Interviewer: What surface does this nanobody cover on the ubiquitin-like protein YukD from Bacillales?

The target sequence: MYIEVTVDLSHYDAEEFDLRLSDFHSIKKMIDIAWQARSISERQREGHWVRVVNKQTAFPGYLTLAECGITTGDRLEIL

The starting nanobody: QVKLQQSGGGLVQPGGSLRLSCAASESISSSFVTGWYRQAPGNQRELVATILDNGRPKYADSVKGRFTISRDNAKNTVYLQMNNLEPGDTAVYYCNLVIKRSPWNVERYWGQGTQVTVSS

The two are predicted to dock like this:
């Protein structure tokens, strides 16, 4: 299922953006897309964690967006 | 440590059906996310179906309408009913269990794997 999320890259000094992707992609894959889209040269941090800001919880990169219940309208802070 | 014991794989002709089972060593509750992954030779392990903690199932596009995931909390078991099987469904199937114990504590457990082969 395709979902649309806001990717918050403030910890990497990059502009946030809205991203539409399949929720069967991993969080790591989403972060990889963000790195490419913003040409981020800084290394991704171990575990590839995101915080779901509007739900006040976090998930590691090996989980899919679907497994985390992440859906359209969620705000994901890349840690 | 949670243990996941799988059963139900095998060899089947195209168009056939199989039911995979995955029994957990501790109680499965609504706070658990359960699912099935598969891995074909040369490929990465991919999510096929999952049941969220609210009981809602989700499916990969490649299996929608053919596969059904279900959960029996009384038996601590998750199932994958696979109908109208195709050669492209040939893979080792792994059940998994994801437990979020706190906002920052996530545990994942895997079953041992079950071979499914779809061949004429």
């Amino acid at each position: 299922m395709y979902i649309e999320v806001t990717v918050d890259l403030s910890h990497y000094d990059a502009e946030e953006f809205d991203l539409r992707l399949s929720d069967f992609h991993s969080i790591k894959k989403m972060i990889d897309i963000a790195w490419q889209a913003r040409s981020i040269s800084e290394r991704q941090r171990e575990g590839h964690w995101v915080r779901v800001v509007n739900k006040q919880t976090a998930f590691p990169g090996y989980l899919t967006l679907a497994e985390c219940g992440i859906t359209t309208g969620d705000r994901l802070e890349i840690l | 440590q949670v243990k996941l014991q799988q059963s139900g794989g095998g060899l089947v002709q195209p168009g056939g059906s199989l039911r995979l089972s995955c029994a957990a060593s501790e109680s499965i509750s609504s706070s658990f996310v359960t699912g099935w992954y598969r891995q074909a030779p040369g490929n990465q392990r991919e999510l096929v179906a999952t049941i969220l903690d609210n009981g809602r199932p989700k499916y990969a596009d490649s299996v929608k309408g053919r596969f059904t995931i279900s959960r029996d909390n009384a038996k601590n078991t998750v199932y994958l009913q696979m109908n109208n099987l195709e050669p492209g469904d040939t893979a080792v199937y792994y059940c998994n269990l994801v437990i979020k114990r706190s906002p920052w504590n996530v545990e994942r457990y895997w079953g041992q794997g079950t071979q499914v082969t779809v061949s004429s």

Designer: It covers a strand at target Thr57 to Phe59, the following loop and a helical stretch bearing Ala66 and Glu67, along with Asp23, Phe24 and Trp49. All three CDR loops and part of the framework take part. Numbering runs sequentially along each chain, without an antibody scheme. Every structure and outcome here is computed, not measured.

Interviewer: Does the binder swap Arg108Gln gain or lose affinity?

Designer: It loses a great deal of predicted affinity. In CDR3, Arg108 forms a salt bridge with target Glu67 and lies against Tyr62, hydrogen-bonding to its backbone. The variant has no reliable pose, perhaps because the shorter, neutral glutamine cannot replace that charge pair.

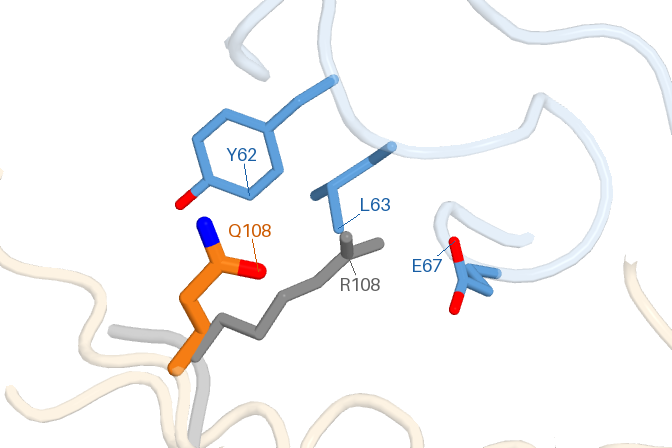
Arg108Gln is overlaid on the earlier pose, with the old side chain gray, the new one orange, and target Tyr62, Leu63 and Glu67 blue. Here and below, any dashes link polar atoms that lie close in one sampled model; only those that persist from model to model count as bonds in the text.

Interviewer: Does Val33Leu/Val98Ala improve or worsen binding?

Designer: It sharply worsens predicted binding. Val33 in CDR1 touches target Glu67, and Val98 in CDR3 touches target Leu63. With both swapped, the binder's placement is uncertain. Leucine may crowd one site, or alanine may leave a hollow at the other.

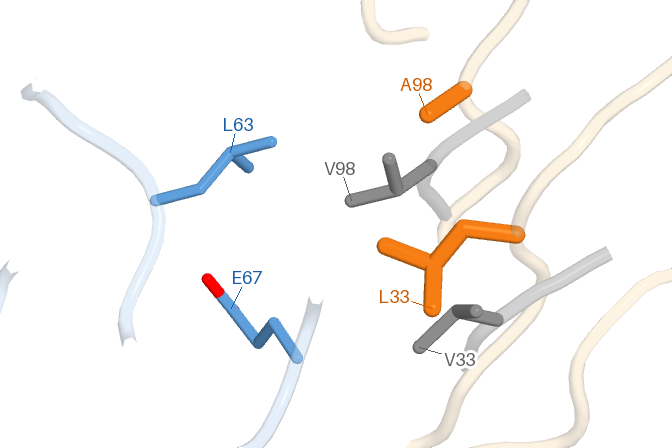
Val33Leu/Val98Ala appears beside target Leu63 and Glu67.

Interviewer: Would Asn54Asp make a stronger or weaker binder?

Designer: Stronger, by prediction, so it becomes the working design. The swap adds negative charge to CDR2, but neither side chain makes lasting contact with the target, so contacts don't explain the gain.

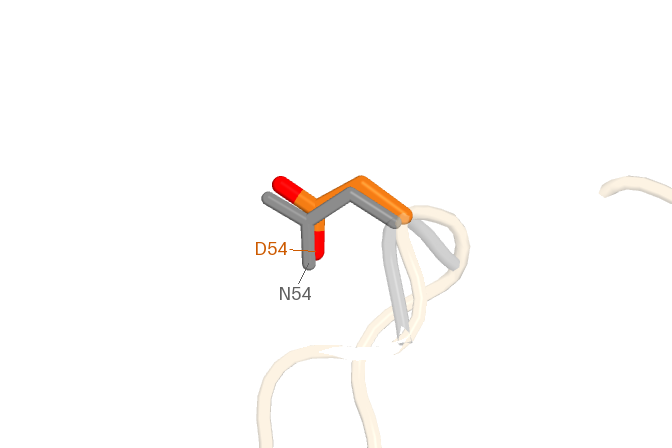
Asn54Asp is shown with no target residue near enough to draw.

Interviewer: Against that working design, does Val106Ile gain or lose affinity?

Designer: It loses predicted affinity, so valine stays. In CDR3, Val106 rests on target Pro60, while isoleucine also reaches Trp49, Phe59 and Leu63. Touching more residues need not mean fitting better, and the extra carbon may crowd this spot.

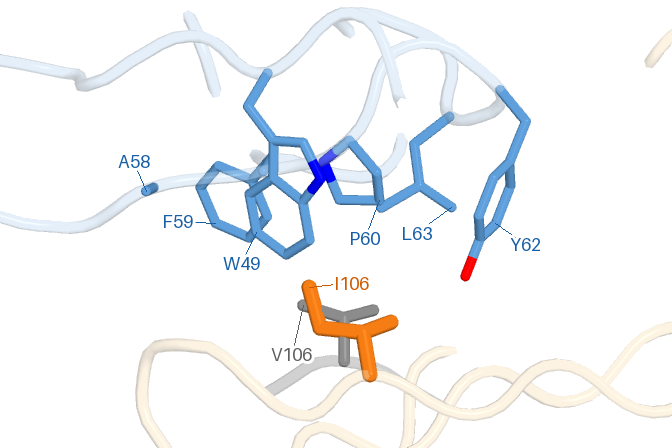
Val106Ile is shown among target Trp49, Phe59, Pro60 and Leu63.

Interviewer: What does Thr50Leu/Tyr59Leu do to binding?

Designer: It greatly worsens modelled binding. In CDR2, Thr50 only grazes target Glu67, whereas leucine presses on Ala66 and Glu67. Binder position 59 just brushes target Phe24 either way. Binder Tyr37, Leu47 and Leu52 all lose their packing against Glu67, suggesting that the larger residue at 50 displaces its neighbours, though the swaps aren't separated.

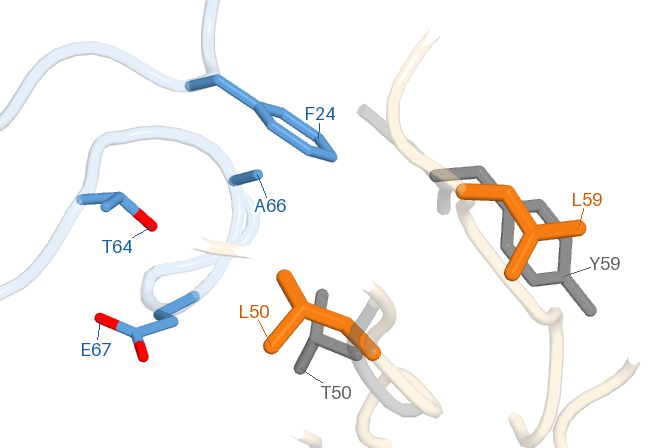
Thr50Leu/Tyr59Leu appears with target Phe24, Ala66 and Glu67.

Interviewer: Is Lys100Pro stronger or weaker?

Designer: Far weaker, the prediction says. Lys100 in CDR3 lies along target Thr57 and Phe59, hydrogen-bonding to Thr57 and the Ala58 backbone. Proline cannot donate those bonds and may also bend the loop; no dependable pose emerges.

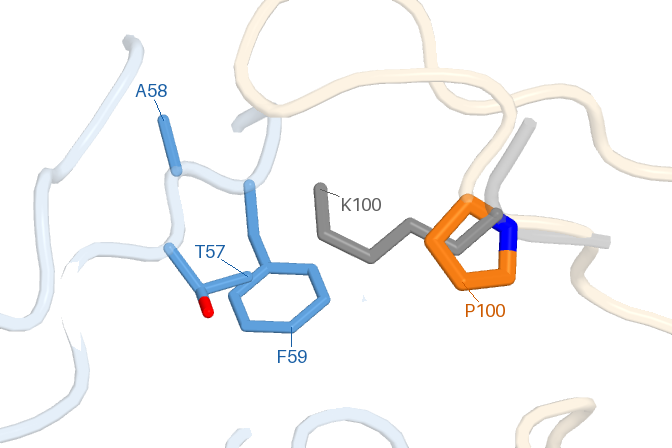
Lys100Pro is shown beside target Thr57, Ala58 and Phe59.

Interviewer: Does Tyr59His/Lys100His gain or lose affinity?

Designer: Predicted affinity falls steeply, and the docking becomes uncertain. Binder Tyr59 has only a glancing contact with target Phe24, while Lys100 bonds to the target strand. Histidine may lack lysine's reach, but either swap could contribute.

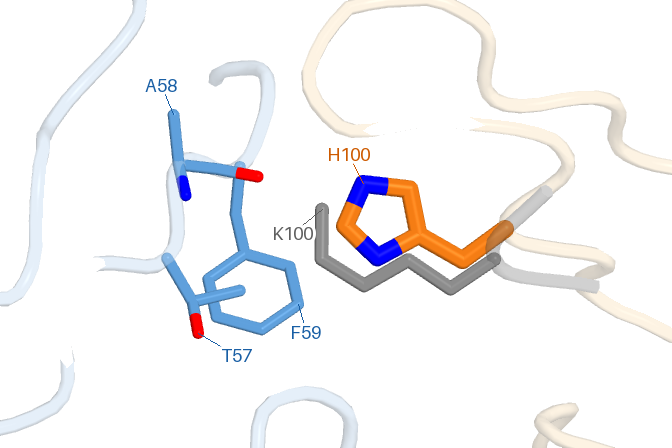
The Lys100His swap appears with target Thr57, Ala58 and Phe59.

Interviewer: Does Val98Ile/Lys100Arg improve or worsen binding?

Designer: It improves predicted binding, and both swaps join the working design. Ile98 keeps the contact with target Leu63 and adds Glu67. Arg100 keeps the hydrogen bond to the target's Ala58 backbone but gives up Thr57 and Phe59, and binder Lys58 comes away from target Phe24. Fuller packing at 98 may outweigh those losses, although neither swap can be credited alone.

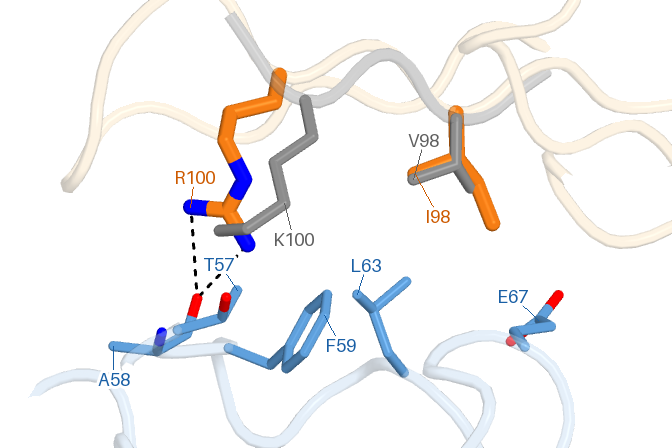
Val98Ile/Lys100Arg is shown with target Thr57, Ala58, Phe59, Leu63 and Glu67.

Interviewer: Would Ile98Val/Arg100Glu be stronger or weaker?

Designer: Much weaker, as modelled, with no settled pose. Valine gives back the bulk that reaches target Glu67. Glutamate cannot donate arginine's hydrogen bond to the target's Ala58 backbone, which is plausibly the bigger problem, since the starting design accommodates valine.

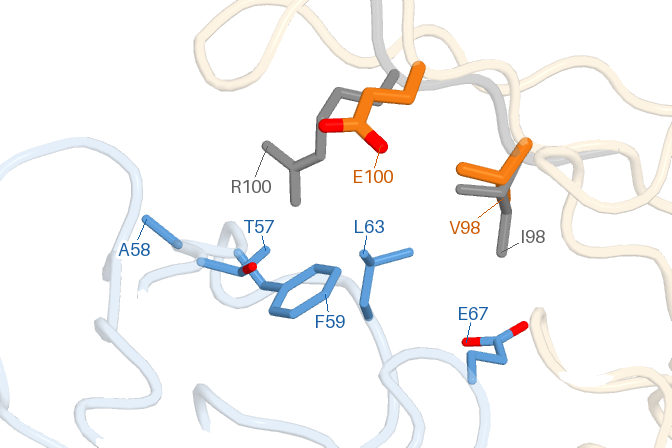
Ile98Val/Arg100Glu is overlaid on the earlier pose near target Ala58, Leu63 and Glu67.

Interviewer: Does Leu52Ile/Lys58Leu/Asn96Gly/Val106Leu gain or lose affinity?

Designer: It loses heavily in predicted affinity and cannot be placed reliably. In the working design, Leu52 touches target Glu67 and Gly69, Lys58 pairs with target Asp23, Asn96 skims target Glu67, and Val106 meets target Pro60 and Tyr62. Removing the salt bridge or loosening CDR3 with glycine could hurt, but the causes are entangled.

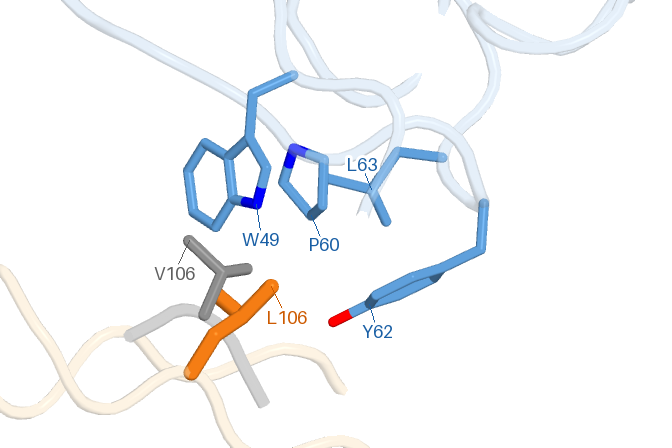
The Val106Leu swap is overlaid on the earlier pose beside target Trp49, Pro60, Tyr62 and Leu63.

Interviewer: Does Pro103Leu improve or worsen binding?

Designer: Neither; it looks neutral in the prediction, so proline stays. In CDR3, Pro103 lightly brushes target Trp49 and Ala58. Leucine leans on target Thr57, and binder Arg100 gains a hydrogen bond to that residue, without evident benefit.

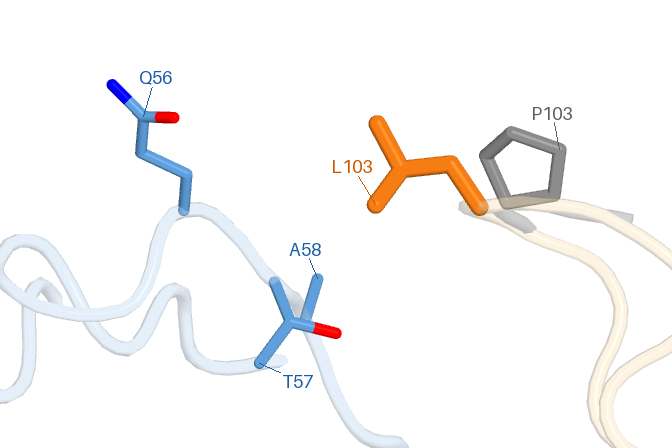
Pro103Leu appears beside target Gln56, Thr57 and Ala58.

Interviewer: Is Ser31Ala/Val33Ala/Pro57Thr/Trp104Phe stronger or weaker?

Designer: It is predicted to be stronger, and becomes the working design. Ala33 still touches target Glu67, and Phe104 in CDR3 covers target Trp49, Ala58 and Leu79 as tryptophan does. Binder positions 31 and 57 make no consistent contact before or after. Binder Phe32 now reaches target Phe59 and Leu63, and binder Thr50 reaches target Ala66. Smaller side chains may let the surfaces settle closer, but the gain belongs to the set.

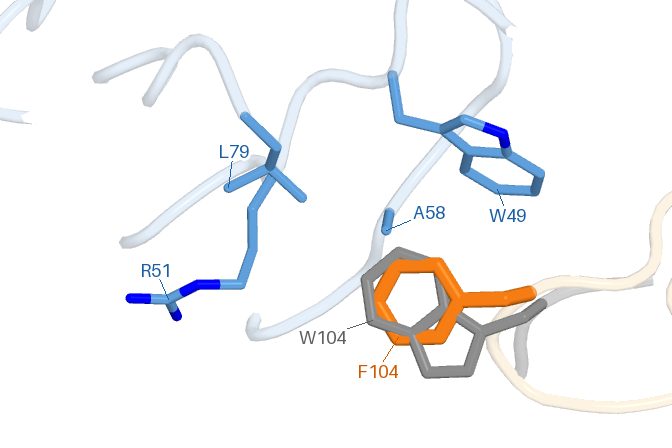
The Trp104Phe swap is shown with target Trp49, Arg51, Ala58 and Leu79.

Interviewer: Does Thr50Ile/Tyr59Asn/Ile98Leu/Arg100Ala gain or lose affinity?

Designer: It shows a large computed loss. Binder positions 50, 59 and 98 keep their partners, but Ala100 drops the bond to the target's Ala58 backbone. Binder Tyr37 and Leu47 also lose packing against target Glu67 and Thr64, respectively. New contacts with target Gly69 and Asp23 apparently don't compensate.

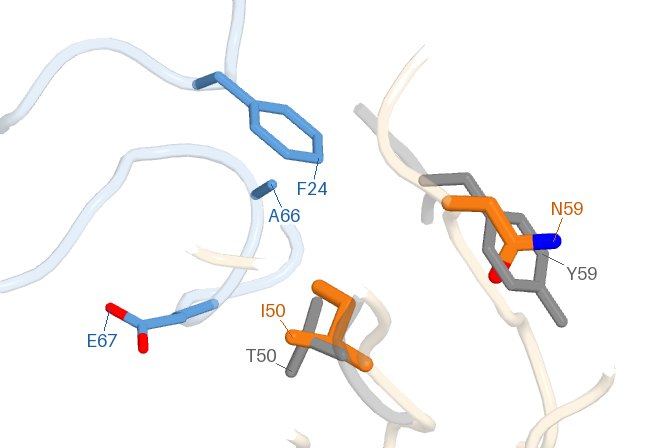
The Thr50Ile/Tyr59Asn swaps appear with target Phe24, Ala66 and Glu67.

Interviewer: Does Arg56Tyr improve or worsen binding?

Designer: It worsens predicted binding. Arg56 in CDR2 sits near target Lys55, so removing its positive charge might seem helpful. Yet tyrosine hardly reaches target Met1, and binder Thr50 loses contact with target Ala66. That lost packing may outweigh any relief from repulsion.

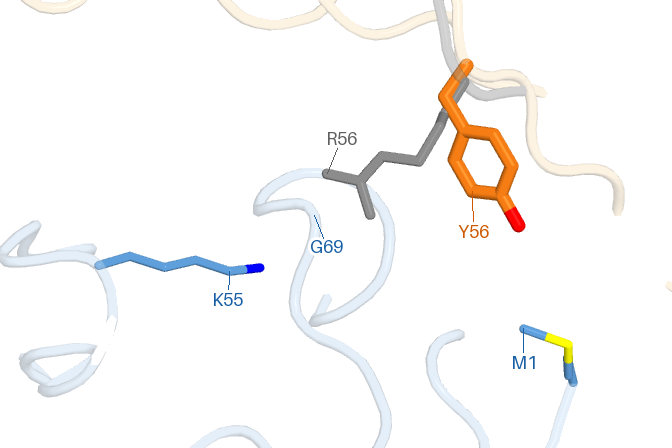
Arg56Tyr is shown near target Met1, Lys55 and Gly69.

Interviewer: Would Lys58Asn/Arg100Ser be stronger or weaker?

Designer: Far weaker in the prediction, with no trustworthy pose. Lys58 forms the salt bridge to target Asp23 and lies against Phe24 and Ala66, while Arg100 bonds to the target's Ala58 backbone. Short, neutral replacements probably cannot maintain either link.

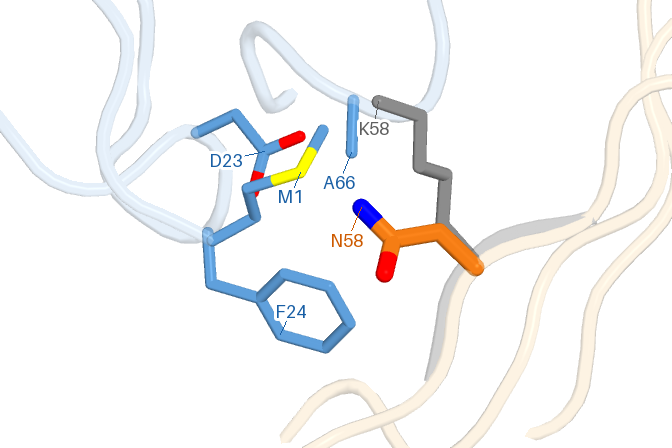
The Lys58Asn swap is overlaid on the earlier pose beside target Asp23, Phe24 and Ala66.

Interviewer: On the present working design, does Pro103Leu gain or lose affinity?

Designer: Neither gain nor loss is predicted, and proline again stays. Leucine replaces proline's faint contacts with packing against target Thr57 and Ala58, and binder Arg100 again bonds to target Thr57. Losing proline's rigidity might offset those additions.

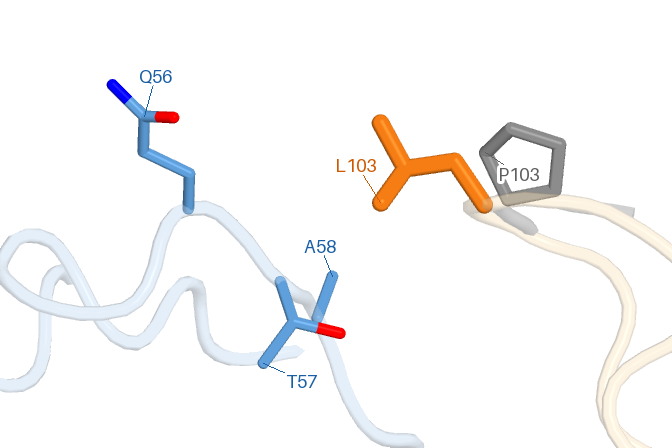
Pro103Leu is shown with target Gln56, Thr57 and Ala58.

Interviewer: Which design comes out best overall?

Designer: The one carrying Ser31Ala/Val33Ala/Asn54Asp/Pro57Thr/Val98Ile/Lys100Arg/Trp104Phe. It is predicted to bind far better than the start, with a confidently modelled interface.

Its sequence: QVKLQQSGGGLVQPGGSLRLSCAASESISSAFATGWYRQAPGNQRELVATILDDGRTKYADSVKGRFTISRDNAKNTVYLQMNNLEPGDTAVYYCNLIIRRSPFNVERYWGQGTQVTVSS

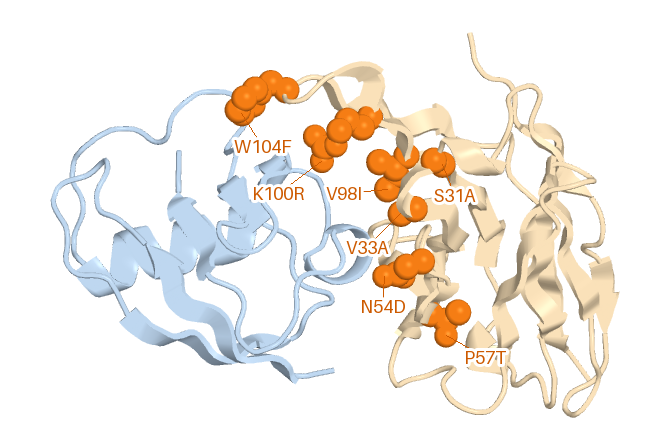
The whole complex shows the target in pale blue and the binder in pale orange, with side chains that differ from the start as orange spheres.

Interviewer: So what does this target want from a binder?

Designer: The predictions favor long, positive side chains at three binder positions: Arg108 for target Glu67, Lys58 for target Asp23, and arginine or lysine at 100 for the target's Ala58 backbone. Single swaps support 108 and 100, while the case for 58 rests on combined swaps.

Around target Glu67 and Leu63, they favor a close fit from binder Tyr37, Leu47 and Leu52, with small residues at 33 and 50 and isoleucine at 98. Binder Phe32, Phe104 and Val106 cover the hydrophobic surface around target Phe59, Trp49 and Pro60, while binder position 103 accepts proline or leucine.

They disfavor variants that remove those three positive side chains, put tyrosine at 56, or add bulk at 33, 50 or 106, even where the larger residue touches more of the target.